Mutating an antibody Fv against a FeoC domain protein

The starting design was an antibody Fv modelled against a helical face of the HTH-type FeoC domain-containing transcriptional regulator from Prosthecochloris. All structures and outcomes here were computed, with predicted complexes judged at their interface, and none was measured.

Target sequence: MSLVDLKDYLQKRKRVSIGDLSIHFRTSSTALEPMLEHWVRKGSVQKVAHEGCCQGTHVGCSCGGNHQEWYEWTGG

Starting design, numbered sequentially along each chain: VH: EVQLVESGGGLVQPGGSLRLSCAASGFTLSSYESTWVRQAPGKGLEWVSYIYSSGGYTYYADSVKGRFTISRDNSKNTLYLQMNSLRAEDTAVYYCARLPYVNSGEPEEVWGQGTLVTVSS VL: DIQMTQSPSSLSASVGDRVTITCQASQDIENELNWYQQKPGKAPKLLIYDASNLATGVPSRFSGSGSGTDFTFTISSLQPEDIATYYCQQDLYEPWTFGQGTKVEIK

Modelled complex:
Amino acid sequence: MSLVDLKDYLQKRKRVSIGDLSIHFRTSSTALEPMLEHWVRKGSVQKVAHEGCCQGTHVGCSCGGNHQEWYEWTGG
Amino acid sequence: EVQLVESGGGLVQPGGSLRLSCAASGFTLSSYESTWVRQAPGKGLEWVSYIYSSGGYTYYADSVKGRFTISRDNSKNTLYLQMNSLRAEDTAVYYCARLPYVNSGEPEEVWGQGTLVTVSS
Amino acid sequence: DIQMTQSPSSLSASVGDRVTITCQASQDIENELNWYQQKPGKAPKLLIYDASNLATGVPSRFSGSGSGTDFTFTISSLQPEDIATYYCQQDLYEPWTFGQGTKVEIK
């Protein structure tokens, strides 16, 4: 997969976790990180601190409590 | 003030080795993609090598693969280029540069002054 | 590898003239094209990133346009301090590649 493939997918999805990217592209998170960093540096993508519904424990909330990074399309 | 200062250039015989250093001040080197770019006398620019901020990805131009190694010492805030098996065609001014983050408070691309490497008998 | 071809290789113009440099990529690079200025004896300086965006502190007389394979760099009114060699550079596909450069001189 290429830098263009990654950019196009983020542009389509708007917001996606690195885990979802890894599954979609069949590519490890370690291999994806430098490609995502490229687009973050260029301003097309932003690394997002995910503040989830799981800040307090609630019945029915299943955020998982992991350290998964999220990336958002910034358009630019 | 943000600065990059290269050192380690000089005259070396073919087959020899040199290590270039690029000392960063005013910012944390490991927060940026860092690069080496060279320019042979009277010629254009060539990206030689770069390293992503994470350190998990490095790139080398085909002309230098297996001979040059980019590395970073975060405790010294310094980028290195180890050059082995030097050839006459490696003669150039070598620049280090920090690539900007477009949407950050630090959008400036920063270059060092360059250090001359001359490979000749 | 993506070849970047600049035109012209050199030019002479008068102070106040509009200067135009073109750059052609051997394949589609979207808008991932940068323009650099290099004055004699100095490091390159980024002027334009991603085809049309002015880098911080760069005078507004510099501009860029284009996408795909054809790109244009313009100095709207040439100044004496603009004597330099100008390079286009793509950073979408490895290896990242520069054009051969365009030397700009004052008549």

Heavy-chain Tyr52 and Tyr57 rested on target Pro34, while heavy-chain Glu33, Leu99, Tyr101 and Val102 gathered around target Arg41. Light-chain Glu30, Glu32, Asp50 and Asp91 formed salt bridges with target Lys7 or Lys42, and light-chain Leu92 and Tyr93 covered target Val4.

The first design carried heavy-chain Tyr57→Ser + Tyr101→Ile. Tyr57 had lain against target Pro34, and Tyr101 had hydrogen-bonded to target Glu37 and packed on Val40 and Arg41. Upon these mutations, the complex was predicted to form about as readily, so the starting design was kept. Ser57 still met Pro34, while Ile101 retained only Arg41. Small gains elsewhere, including a backbone hydrogen bond between heavy-chain Ser53 and Glu37, may have offset the losses.

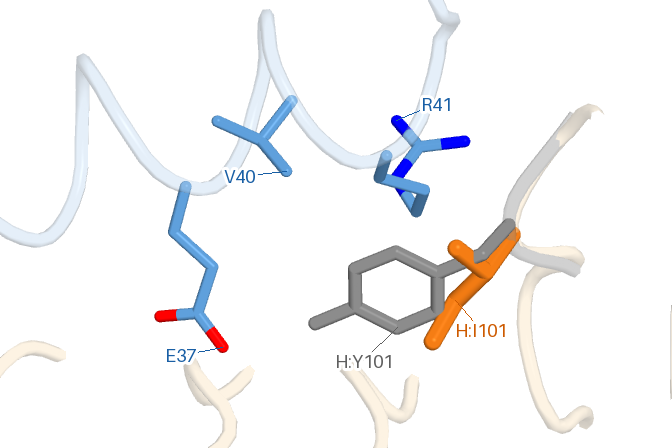
Heavy-chain Tyr101→Ile, with the old side chain in gray, the new one in orange, and target Glu37, Val40 and Arg41 in blue. Throughout, dashed lines are the polar contacts of just the one model drawn; the description keeps to bonds found in a majority of the models.

Next came heavy-chain Tyr52→Asp + Tyr101→Arg + light-chain Asp91→Asn. The tyrosines had contacted target Pro34, Glu37, Val40 and Arg41 between them, and Asp91 had paired with target Lys42. Under these mutations, predicted affinity went down sharply, and they were dropped. No reliable pose emerged. Putting an arginine beside Arg41 and neutralizing a partner of Lys42 were both plausible liabilities, but the three changes could not be separated.

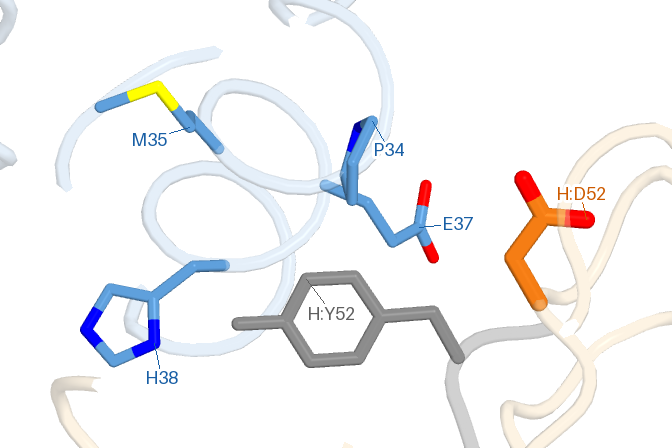
Heavy-chain Tyr52→Asp beside target Pro34, Met35, Glu37 and His38.

Light-chain Asn31→Thr altered a CDR-L1 residue that only grazed target Lys7. The variant showed essentially unchanged predicted binding and was not kept. Thr31 made no lasting contact, suggesting that this position contributed little in the starting design.

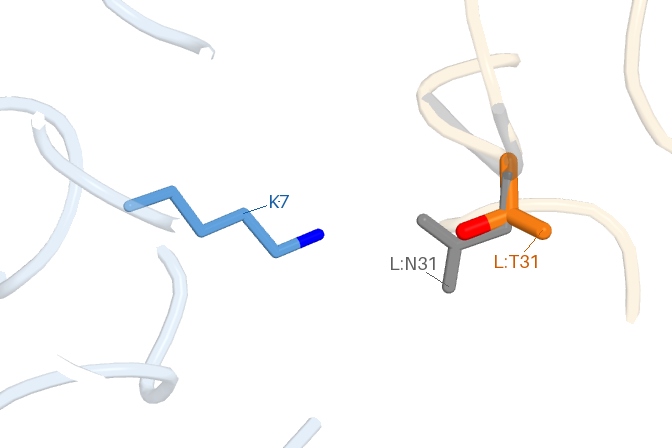
Light-chain Asn31→Thr near target Lys7.

Light-chain Asn31→Lys + Asp91→Asn changed that same neighbour of target Lys7 along with the acid paired with target Lys42. This variant was expected to bind far worse and was discarded. The complex could not be modelled with confidence. Both mutations made the binder more positive opposite target lysines, so repulsion and a lost salt bridge were reasonable suspects.

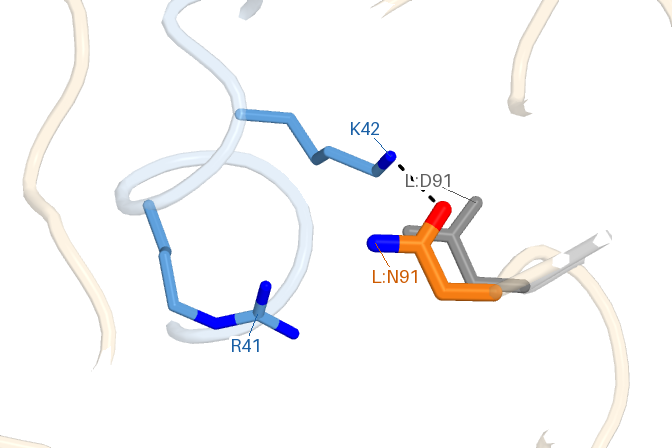
Light-chain Asp91→Asn near target Arg41 and Lys42.

Light-chain Glu94→Tyr + Trp96→Phe reworked CDR-L3, where Glu94 had no stable contact and Trp96 merely brushed target His38 and Arg41. Upon these mutations, the complex was predicted to form more readily, and this became the best design so far. Both new rings packed on target Leu3, Phe96 also lay against His38, and light-chain Asn31 gained a hydrogen bond to Lys7. Covering an exposed leucine with aromatic rings probably helped, though neither mutation was tested alone.

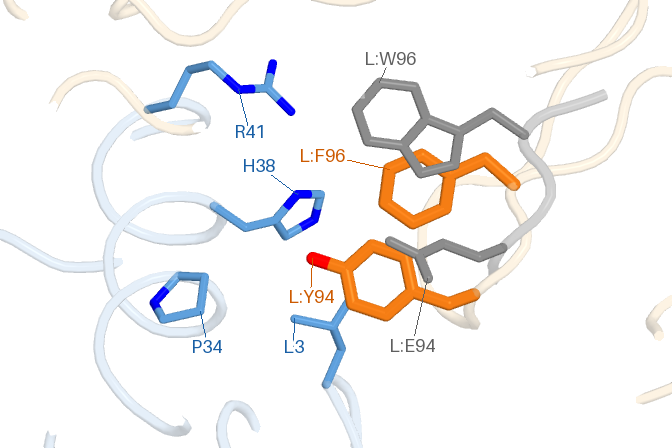
Light-chain Glu94→Tyr + Trp96→Phe with target Leu3, Pro34, His38 and Arg41.

On that new background came heavy-chain Tyr101→Asn + light-chain Asp91→Ser + Tyr93→His. Tyr101 had spanned target Glu37, Val40 and Arg41, Asp91 had engaged target His38 and Lys42, and Tyr93 had covered target Val4. Under these mutations, predicted affinity fell steeply, and they were set aside. His93 still met Val4, but Asn101 kept only Arg41 and Ser91 made no salt bridge. New heavy-chain hydrogen bonds to His38 apparently could not make up for the lost packing and charge pairing.

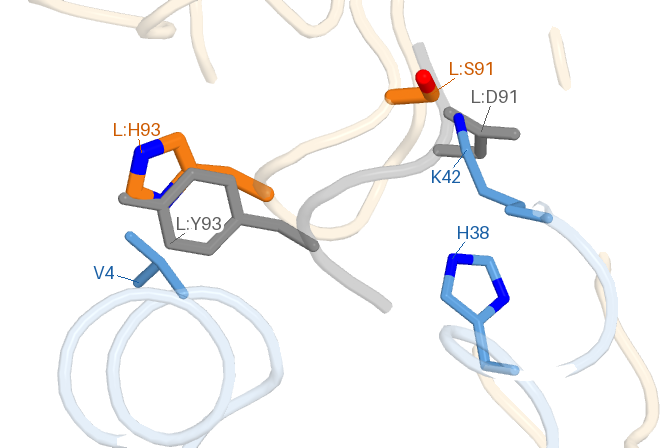
Light-chain Asp91→Ser + Tyr93→His with target Val4, His38 and Lys42.

The next design combined heavy-chain Tyr59→Leu + Val102→Gly + light-chain Leu92→Asn. Tyr59 had hardly reached target Met35, Val102 had made a backbone hydrogen bond with target Arg41 and packed on Lys42, and Leu92 had rested on target Val4 and Trp39. The variant showed much poorer predicted binding and was not kept. Leu59 and Gly102 had no steady contacts, and Asn92 traded its packing for a hydrogen bond to target Lys7. Glycine can make the same backbone bond as valine, but its flexibility may have loosened the loop, while asparagine was a poor substitute on a nonpolar patch.

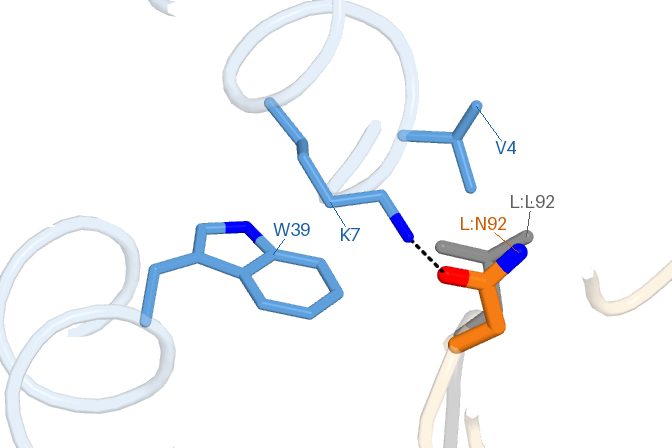
Light-chain Leu92→Asn with target Val4, Lys7 and Trp39.

Heavy-chain Tyr101→Val + Asn103→Ser + light-chain Phe96→Tyr followed. Tyr101 had contacted target Glu37, Val40 and Arg41, Asn103 had skimmed target Gly43 and Thr74, and Phe96 had packed on target Leu3 and His38. This variant was expected to bind far worse and was dropped. Without a trustworthy pose, no contacts explained the result. Valine may have been too short to replace the ring, or the added hydroxyl at position 96 may have fitted badly.

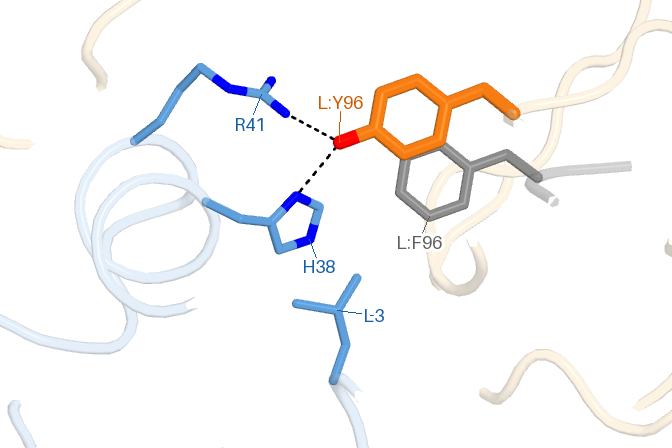
Light-chain Phe96→Tyr with target Leu3, His38 and Arg41.

Heavy-chain Ser54→Lys + Tyr101→Trp changed a serine with no steady contact and the tyrosine hydrogen-bonded to target Glu37. Upon these mutations, the complex was predicted to form about as readily, and the best design so far stood. Lys54 found no partner. Trp101 lost the hydrogen bond but packed on target Glu37, Val40 and Arg41, suggesting that a broad ring could do without that bond.

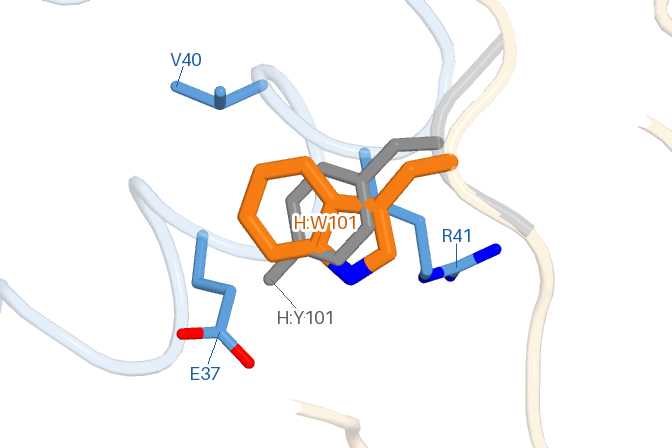
Heavy-chain Tyr101→Trp with target Glu37, Val40 and Arg41.

Tryptophan appeared again in heavy-chain Tyr101→Trp + Val102→Leu + light-chain Asp50→Ser. Tyr101 and Val102 had lain along target Glu37 and Val40 through Lys42, and Asp50 had formed a salt bridge with Lys42. Under these mutations, predicted affinity went up, making this the best design so far. Trp101 packed on Val40 and Arg41, Leu102 preserved the backbone bond to Arg41 and the packing on Lys42, and Ser50 scarcely reached Lys42. Larger nonpolar side chains may have covered the helix end better, and Asp50 may have been dispensable with two other acids at that lysine. The gain could not be assigned to one mutation.

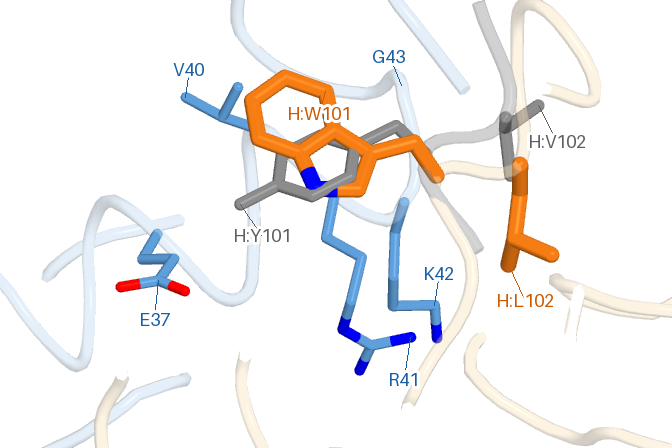
Heavy-chain Tyr101→Trp + Val102→Leu with target Glu37, Val40, Arg41, Lys42 and Gly43.

Heavy-chain Asn103→Ser then shortened a residue resting on target Gly43. The variant showed about the same predicted binding and was not carried forward. Ser103 only brushed target Arg41 and Gly43, so the asparagine's contact was probably worth little.

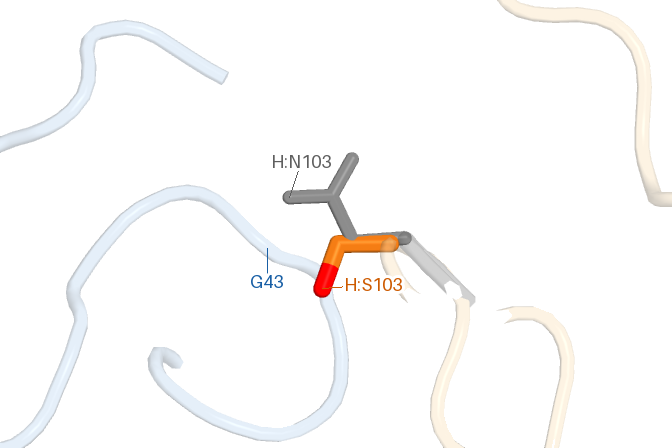
Heavy-chain Asn103→Ser beside target Gly43.

Heavy-chain Tyr52→Leu + light-chain Ser50→Glu replaced a ring lying across target Glu33, Pro34 and Glu37 and a serine at the fringe of target Lys42. This variant was expected to bind far worse and was discarded. Leu52 kept Pro34 and Glu37 but lost Glu33, and heavy-chain Tyr57 lost target Ala31. Glu50 packed on Lys42 and hydrogen-bonded to target Ser44 without forming a salt bridge. Thinner coverage of the helix or an unpaired charge could have been responsible.

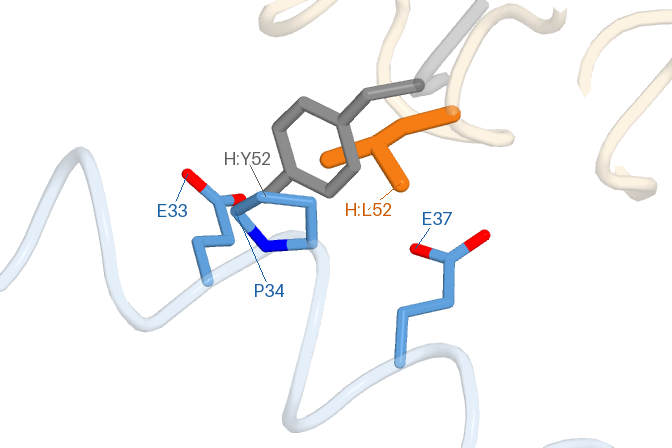
Heavy-chain Tyr52→Leu with target Glu33, Pro34 and Glu37.

Heavy-chain Tyr50→Leu changed a CDR-H2 residue with no stable target contact. Upon this mutation, the complex was predicted to form more readily, and it became the best design so far. Leu50 made no steady contact either, but heavy-chain Tyr52 gained packing and a hydrogen bond with target His38, and heavy-chain Ser54 reached target Glu33. Light-chain Asp91 stopped packing on His38. The benefit was likely indirect, with the smaller side chain letting its neighbours settle against the helix.

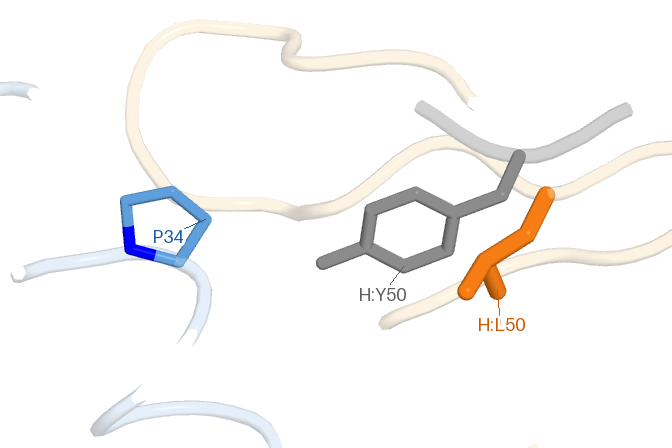
Heavy-chain Tyr50→Leu near target Pro34.

Heavy-chain Asn103→Gln lengthened the side chain resting on target Gly43. Under this mutation, predicted affinity held steady, and asparagine was retained. Gln103 made only glancing contact with target Arg41, Gly43 and Thr74. Like serine before it, glutamine suggested a tolerant position at the rim of the interface.

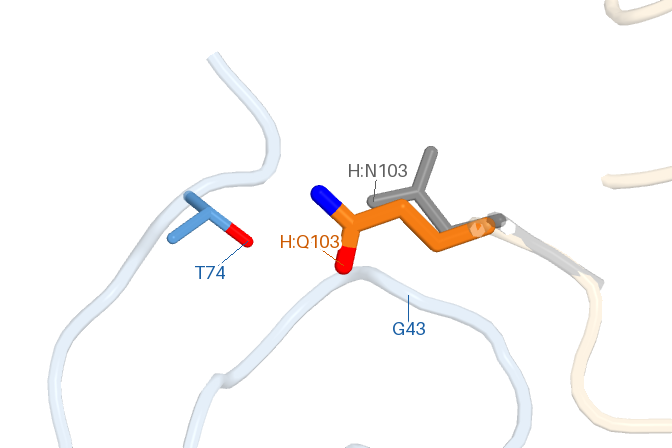
Heavy-chain Asn103→Gln near target Gly43 and Thr74.

Another design carried heavy-chain Tyr52→Arg + light-chain Tyr49→Gln + Phe96→Ser. Tyr52 had engaged target Pro34, Glu37 and His38, framework Tyr49 had grazed target Lys42, and Phe96 had packed on target Leu3 and His38. The variant showed far poorer predicted binding and was dropped. No dependable pose was found, but removing both rings that met His38 was a plausible cause.

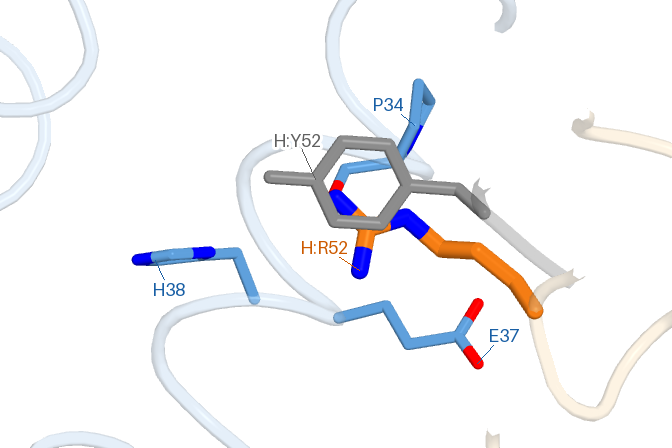
Heavy-chain Tyr52→Arg with target Pro34, Glu37 and His38.

The best design overall carried heavy-chain Tyr50→Leu + Tyr101→Trp + Val102→Leu and light-chain Asp50→Ser + Glu94→Tyr + Trp96→Phe. Its interface was modelled with confidence, and it was predicted to bind far better than the starting design.

Final design: VH: EVQLVESGGGLVQPGGSLRLSCAASGFTLSSYESTWVRQAPGKGLEWVSLIYSSGGYTYYADSVKGRFTISRDNSKNTLYLQMNSLRAEDTAVYYCARLPWLNSGEPEEVWGQGTLVTVSS VL: DIQMTQSPSSLSASVGDRVTITCQASQDIENELNWYQQKPGKAPKLLIYSASNLATGVPSRFSGSGSGTDFTFTISSLQPEDIATYYCQQDLYYPFTFGQGTKVEIK

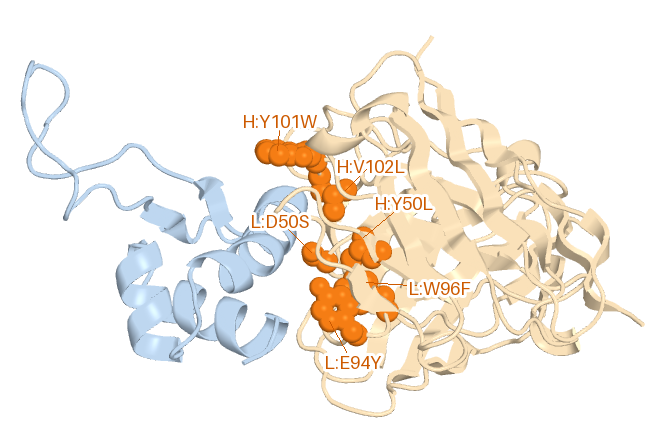
The final complex, with the target in pale blue, the binder in pale orange and the side chains that differ from the start as orange spheres.

Against this target, the predictions favored nonpolar coverage of the helices combined with well-placed acids. Light-chain Leu92, Tyr93, Tyr94 and Phe96 covered target Leu3, Val4, His38 and Trp39. Heavy-chain Tyr52 lay across target Pro34, Glu37 and His38, with room apparently made by leucine at heavy-chain position 50. A large ring at heavy-chain 101 and a nonpolar residue at 102 suited target Val40, Arg41 and Lys42. Heavy-chain Glu33 paired with Arg41, and light-chain Glu30, Glu32 and Asp91 with target Lys7 or Lys42. Heavy-chain 103 accepted other polar residues, and an acid at light-chain 50 was not required.

The predictions argued against neutralizing light-chain Asp91, replacing heavy-chain Tyr52 or light-chain Phe96, putting glycine at heavy-chain 102, making light-chain 92 polar, or adding positive charge opposite the target's basic residues. Each of these was tried only alongside other mutations, so the warnings remain inferences.